Q: How does a small protein cover a patch of methionines and aromatic rings while satisfying the charges and backbone groups around it? That is the problem posed by this site on azurin.

The target sequence: MKHIKSRSILGMLALSLLFIVSCGNDKNATTNENIPTVDELESLSKQDTIRVTLNSNDKMQFDKSEITVFEGQTVILTLHHTGTMTLSAMGHNFVLLTKGTAISDFTKQALKAKDNAYIPTDEKNVIAYTGLIGGGESVSVTFKAPEKGIYDFLCSFPGHYSIMKGKFNVN

The starting minibinder, 82 residues long: MYEEFKRLLRRLLRKHEGEPPSSFYFYVEIDGEEYEVFAFYNERKDVFYVVFERDGEGRLEEYSAREFYEEFYDYVKEYLED

Structure prediction before any mutation:
């Protein structure tokens, strides 16, 4: 493990931190297009099957940090990789964890599961997952919404989970 | 040394083609705090996507390959050795 003096890195991270810090807790910032309106939630709750589209890209981004489904629904989640990088260089999946799963423990085990698309072979902490995809590809998984609660989802590709993560709400 | 870096990088990427990812993984210390770093090379754009991770939270920065070389070569040169 190597360490460097922080001067040049500090300069770059300090500028980046200024961007992060200026991203305020503005209550007027309710225009997140990835969050359904109240009317949209009511309409979605009446469906037996809910279809969720999740986009990912070459910059390690999901287009949603929050997904909402309703107890009793069948969920069809489709993951798209809108980028051009290969699976081996920038692969993405969708992994839905059980409530209370310690993400750090899960991801350490996931790193060891290279031969299983970074899904641990003991899947007791995984409700649903897709395989890995590369740029221009898509994959779907169908599963029953688990019991009401808040769950974590992430990409388990090495180094991705600390950015590519979000909340999966079952209302 | 930058042209040599680029040659070695292309060799490394070909070695791992069709394999699980060829990402650089190392630690840096910034202002007394240690970060885990993951770097992913986009060959077509000639840029690195660099994730600085601490306490399970990550921040992505984009570097040109030259910027990455200037800042991080000393951390990754062992990956590039035969």

A: The starting design lays its strands against a surface made largely of target loops. Every structure here, and every verdict on binding, is computed rather than measured.

Q: What would you anticipate from Gly56→Ser with Tyr63→Glu in the binder?

A: A large predicted decline. The backbone of binder Gly56 hydrogen-bonds to target Lys165, while Tyr63 has no stable partner. The variant cannot be placed reliably, so contacts cannot say which swap is responsible.

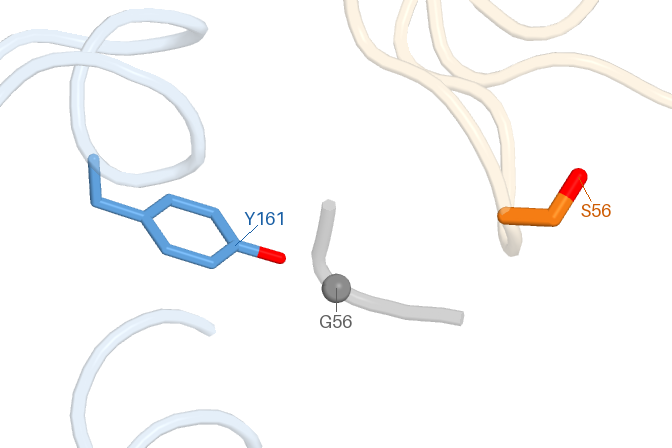
Gly56→Ser, overlaid on the earlier pose near target Tyr161, with old side chains gray, new ones orange and target residues blue. The close-ups each come from a single predicted structure, whose polar contacts are dashed; some don't hold up in repeat predictions, and the text doesn't count them.

Q: Would Arg59→Pro with Leu60→Gly make a stronger or weaker binder?

A: Much weaker, by prediction. Pro59 reaches target Ser16 and Leu17, but position 60 stops covering target Met60, and binder Gly58 loses its backbone hydrogen bond with target Ser162. Proline and glycine both suit strands poorly, so either may unsettle this one.

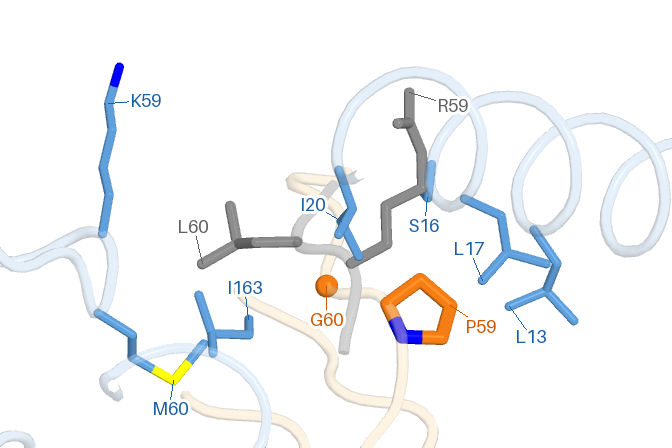
Arg59→Pro and Leu60→Gly near target Ser16, Leu17, Met60 and Ile163.

Q: Is Glu29→Leu with Tyr49→Ala an improvement?

A: No, a large computed regression. Binder position 29 has little contact to lose, whereas Tyr49 lies against target Lys59 and Met85, beyond alanine's reach. The missing ring is the likelier cause, though the swaps are not separated.

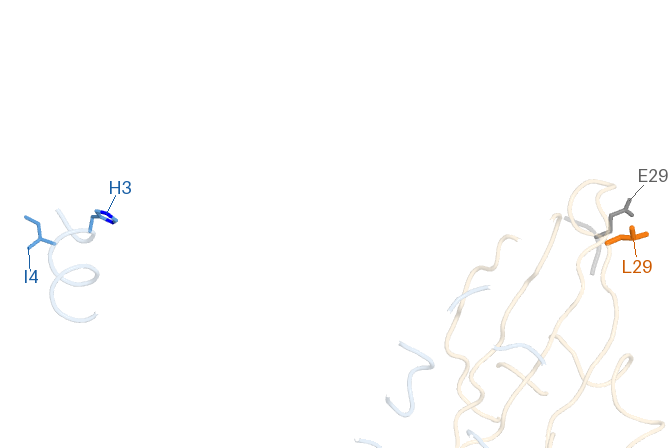
Glu29→Leu near target His3 and Ile4.

Q: Up, down or flat after Asp74→Glu?

A: Predicted flat. The longer side chain on the binder's second helix turns a glancing contact with target Lys2 into a salt bridge. Competition from water may leave that bridge worth little, and the swap is not kept.

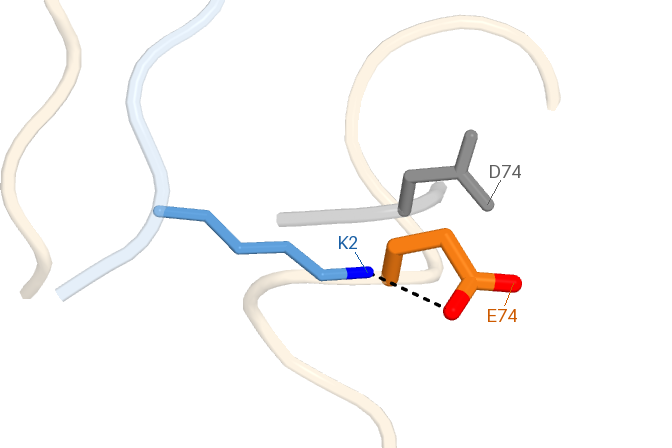
Asp74→Glu beside target Lys2.

Q: How would you describe the impact of Val51→Met?

A: Negative, the prediction says. From the binder's third strand, valine touches target Met60 and Ile163. Methionine keeps only Ile163, and the backbone bond to target Ser162 disappears, suggesting that a compact, branched side chain fits better.

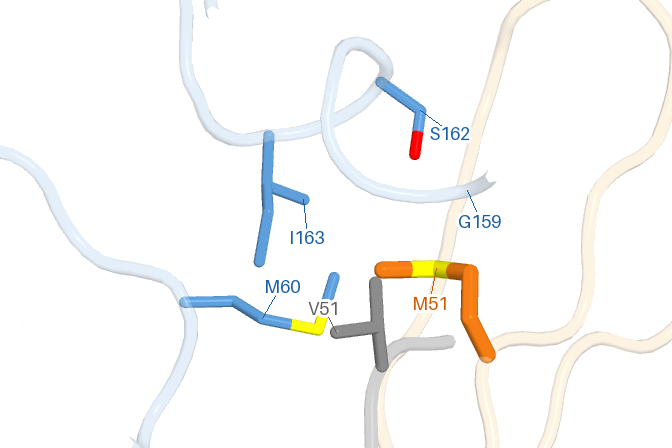
Val51→Met among target Met60, Ser162 and Ile163.

Q: How does Asn42→Lys rank against the running best?

A: Far below it in predicted binding. On the binder's second strand, lysine retains asparagine's contact with target Met85 and adds a salt bridge to target Asp58. These contacts do not explain the drop.

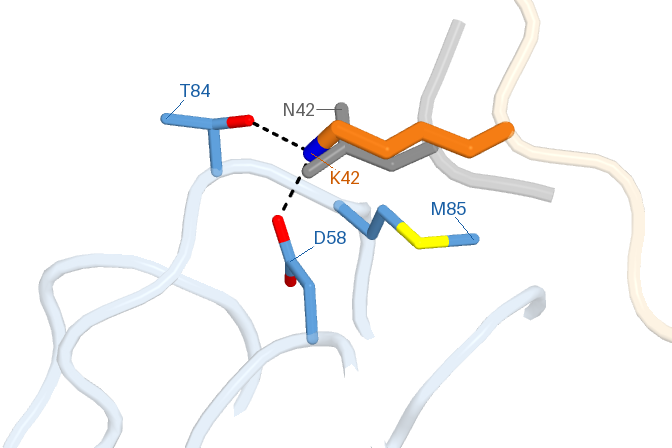
Asn42→Lys near target Asp58, Thr84 and Met85.

Q: What would you expect from Pro20→Asn?

A: Essentially no predicted change. The binder's loop proline rests on target Tyr118, while asparagine only brushes that ring and its surroundings. New contacts elsewhere, including with target Ile4, may compensate.

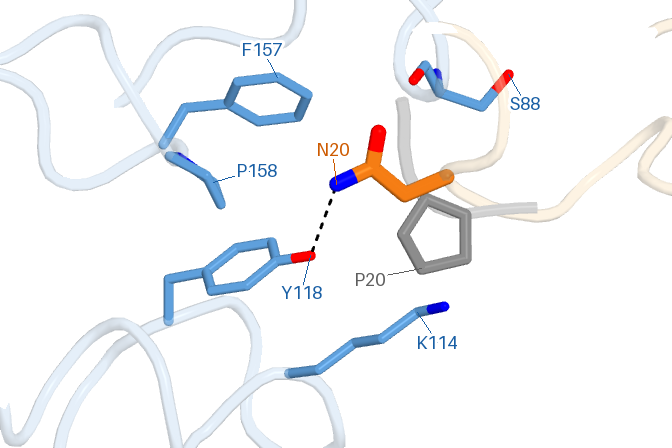
Pro20→Asn near target Ser88, Lys114, Tyr118 and Phe157.

Q: Stronger or weaker with Glu19→Ser and Phe38→Leu?

A: Much weaker, as modelled. Ser19 gains a hydrogen bond to target Lys114, but where Phe38 spans target Pro158 and Gly159, leucine meets only the glycine. Binder Glu53 also leaves target Tyr161. Poorer coverage of this loop is plausible, though either swap could contribute.

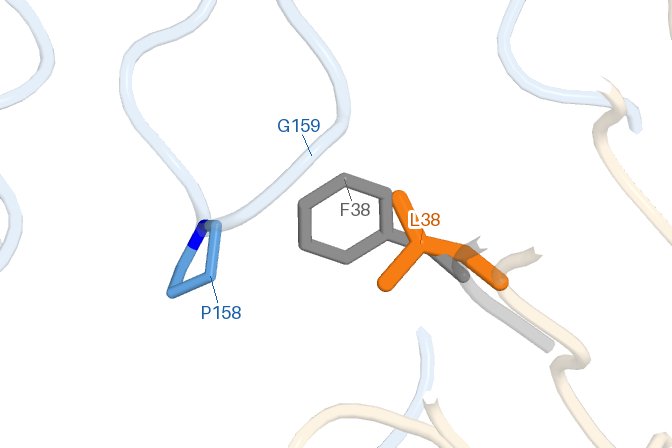
Phe38→Leu beside target Pro158 and Gly159.

Q: Does Phe38→Gln with Glu62→Gln improve binding?

A: No, a steep regression is predicted, with no dependable bound structure. The swaps remove the ring over target Pro158 and Gly159 and the charge paired with target Lys59. Either loss could matter.

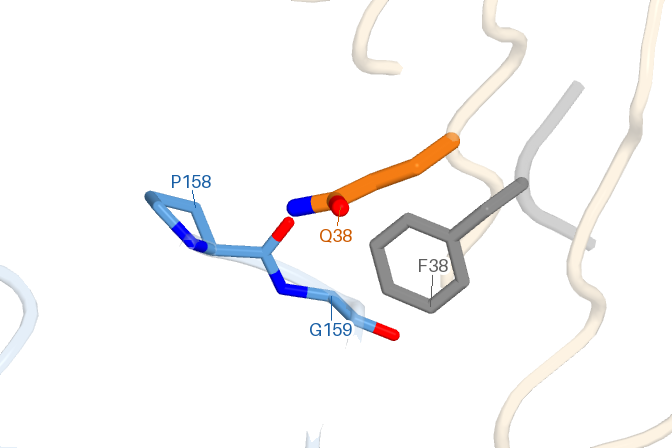
Phe38→Gln with target Pro158 and Gly159.

Q: Does binding go up, go down or stay flat after Phe40→Tyr?

A: Up, in the prediction. On the binder's second strand, the ring still sits among target Met60, Met90, Phe157 and His160. It gives up contact with target Gly159 but gains a hydrogen bond to the backbone of Pro158. The added hydroxyl probably satisfies a polar group within a greasy pocket. This variant replaces the starting design as the running best.

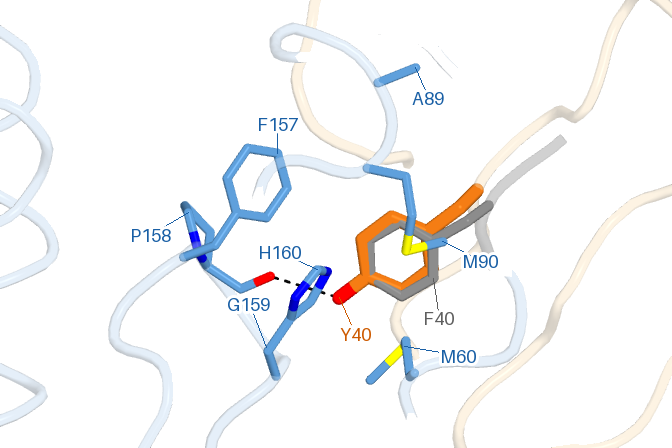
Phe40→Tyr among target Met60, Met90, Phe157, Pro158 and His160.

Q: What is the impact of Ser22→Phe with Tyr75→Glu?

A: Negligible, by computation. Binder position 22 trades contact with target Phe157 for a backbone hydrogen bond with Ser88, and position 75 shifts from target Ile4 to Lys2. Binder Glu53 loses its hydrogen bond to target Tyr161, so gains and losses may cancel. Neither swap is kept.

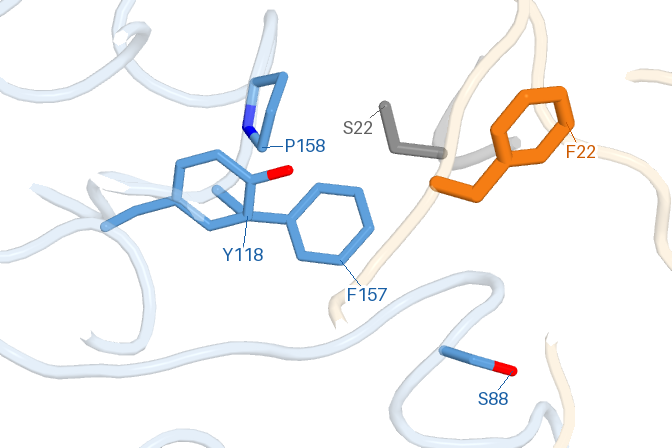
Ser22→Phe near target Ser88, Tyr118 and Phe157.

Q: Where does Glu29→Met rank?

A: Level with the running best in predicted binding. Neither side chain steadily engages the target from this spot on the binder's first strand, which probably explains the tie.

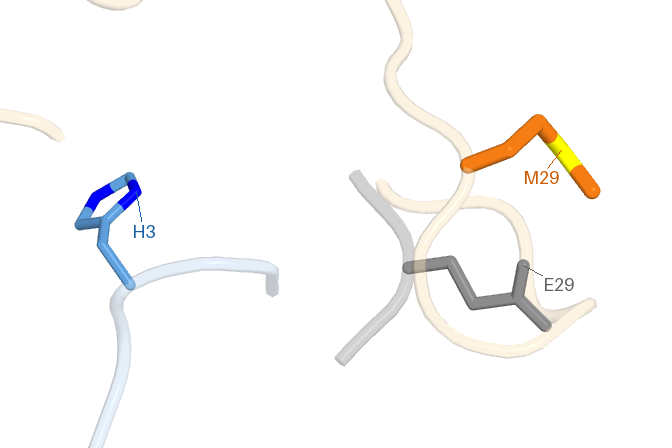
Glu29→Met near target His3.

Q: What outcome would you anticipate for Ser22→Gln?

A: A predicted decline. In the binder's loop, serine sits against target Phe157, whereas glutamine merely grazes target Lys114 and Tyr118. The longer polar side chain seems to find no good partner, and a new salt bridge from binder Asp74 to target Lys2 does not rescue it.

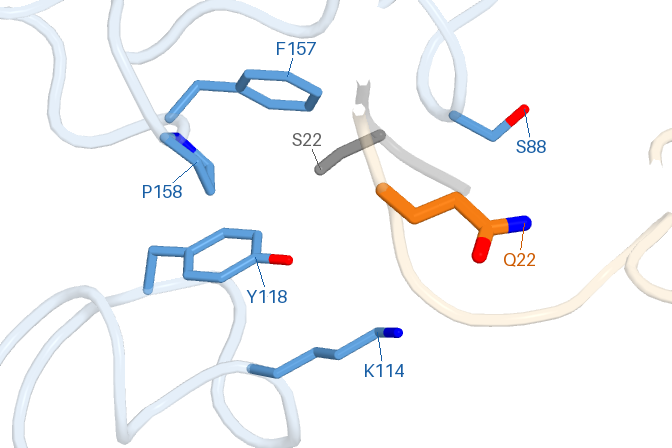
Ser22→Gln near target Lys114, Tyr118 and Phe157.

Q: Would you call Leu12→Trp with Ser22→Leu stronger or weaker?

A: Stronger, as modelled. Leu22 leaves target Phe157 to nestle against Ser88 and Ala89, bonding backbone to backbone with Ser88. Binder Gly18 also hydrogen-bonds to that serine. Position 12, in the binder's first helix, has no lasting target contact before or after. The loop's fit is a plausible explanation, but tryptophan could help indirectly. Both swaps join Tyr40 in the running best.

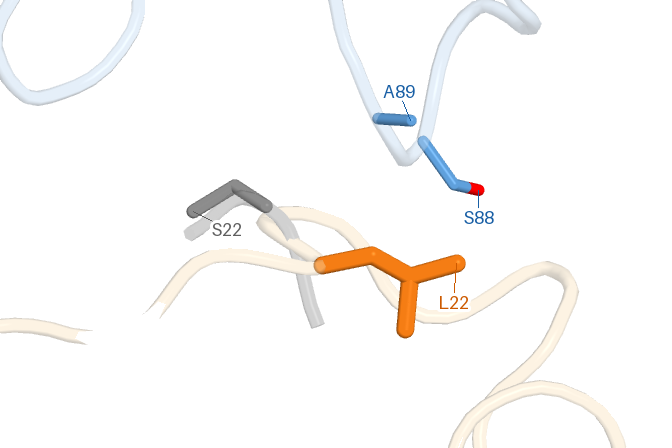
Ser22→Leu beside target Ser88 and Ala89, with the old binder overlaid on the new pose.

Q: How would Arg44→Asn with Tyr49→Asp affect binding?

A: Very negatively, the prediction says. Binder position 44 loses only a faint touch on target Thr84. Tyr49 covers target Asp58, Lys59 and Met85, while aspartate just skims Met90. Losing the ring and placing an acid near Asp58 may both hurt, although this swap is not isolated.

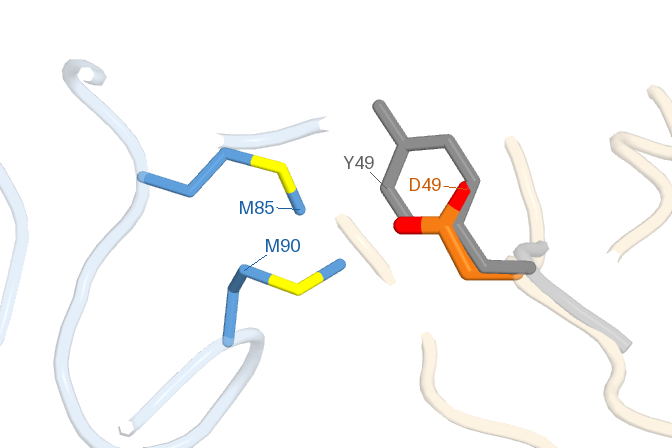
Tyr49→Asp near target Met85 and Met90, with the old binder overlaid on the new pose.

Q: How should Glu61→Asp with Glu71→Ser be ranked?

A: Level with the running best, as computed. The shorter binder side chains give up Glu61's contact with target Leu13 and Glu71's light touch on target Ser8. Both contacts appear dispensable, and the running best stands.

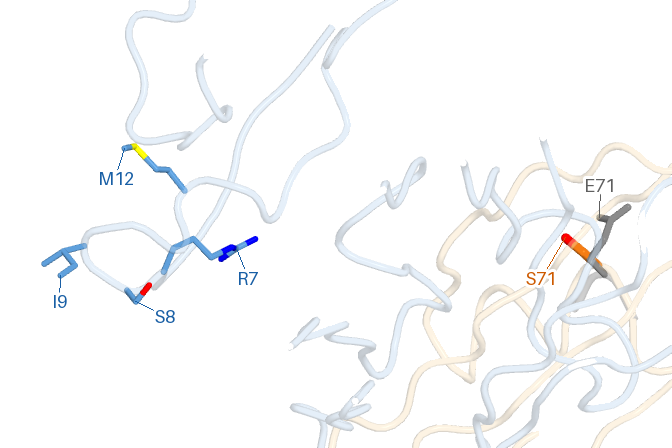
Glu71→Ser near target Arg7, Ser8, Ile9 and Met12.

Q: What would you expect from Pro21→Leu with Phe38→Arg?

A: Essentially no change in predicted binding. Leu21 preserves proline's contacts with target Phe157 and Pro158. Arg38 loses target Gly159 but still lies against Pro158, perhaps because its long, flat-ended side chain can stand in for a ring. Binder Gly18 and Pro20 release target Ser88, while binder Ile30 gains target Leu13. Neither swap is kept.

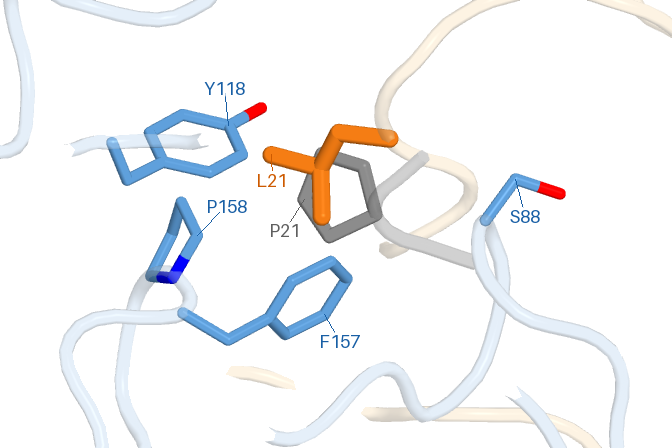
Pro21→Leu near target Ser88, Tyr118, Phe157 and Pro158.

Q: Which design is best overall?

A: The one carrying Leu12→Trp, Ser22→Leu and Phe40→Tyr. It is predicted to bind far better than the start, with a confidently modelled interface.

Its sequence: MYEEFKRLLRRWLRKHEGEPPLSFYFYVEIDGEEYEVFAYYNERKDVFYVVFERDGEGRLEEYSAREFYEEFYDYVKEYLED

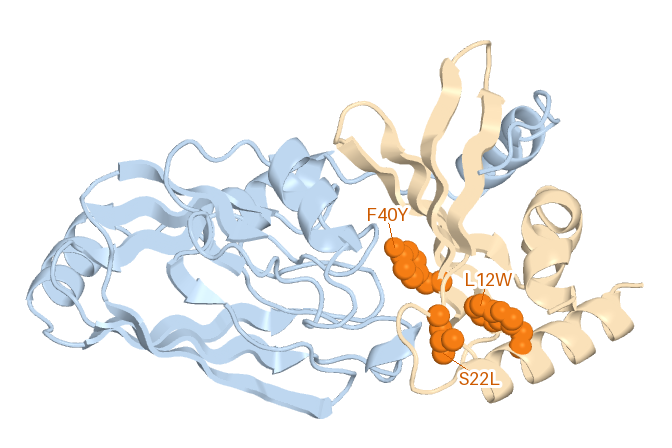
The final complex, with the target pale blue, the binder pale orange and side chains that differ from the start as orange spheres.

Q: What does this target want from a binder?

A: The predictions favor nonpolar coverage combined with hydrogen bonds to the target's backbone. The clearest case is binder Tyr40, which fills the pocket by target Met60 and Phe157 while bonding to Pro158. Around it, they favor compact Val51 and Asn42 over methionine and lysine respectively. Paired swaps also suggest keeping aromatic Tyr49, strand-friendly Leu60, and a side chain at binder position 38 that reaches target Pro158.

At binder position 22, they favor leucine, at least alongside Trp12. Glutamine fares worse than serine, and phenylalanine, paired with Glu75, forms the backbone bond to target Ser88 without a net gain.

The best design also retains a polar rim, with binder Glu53, Glu57, Gly58 and Glu62 meeting target Tyr161, Lys165, Ser162 and Lys59 respectively. The predictions argue against putting proline and glycine together at binder positions 59 and 60, shrinking the aromatic contacts, or assuming that an extra salt bridge will help.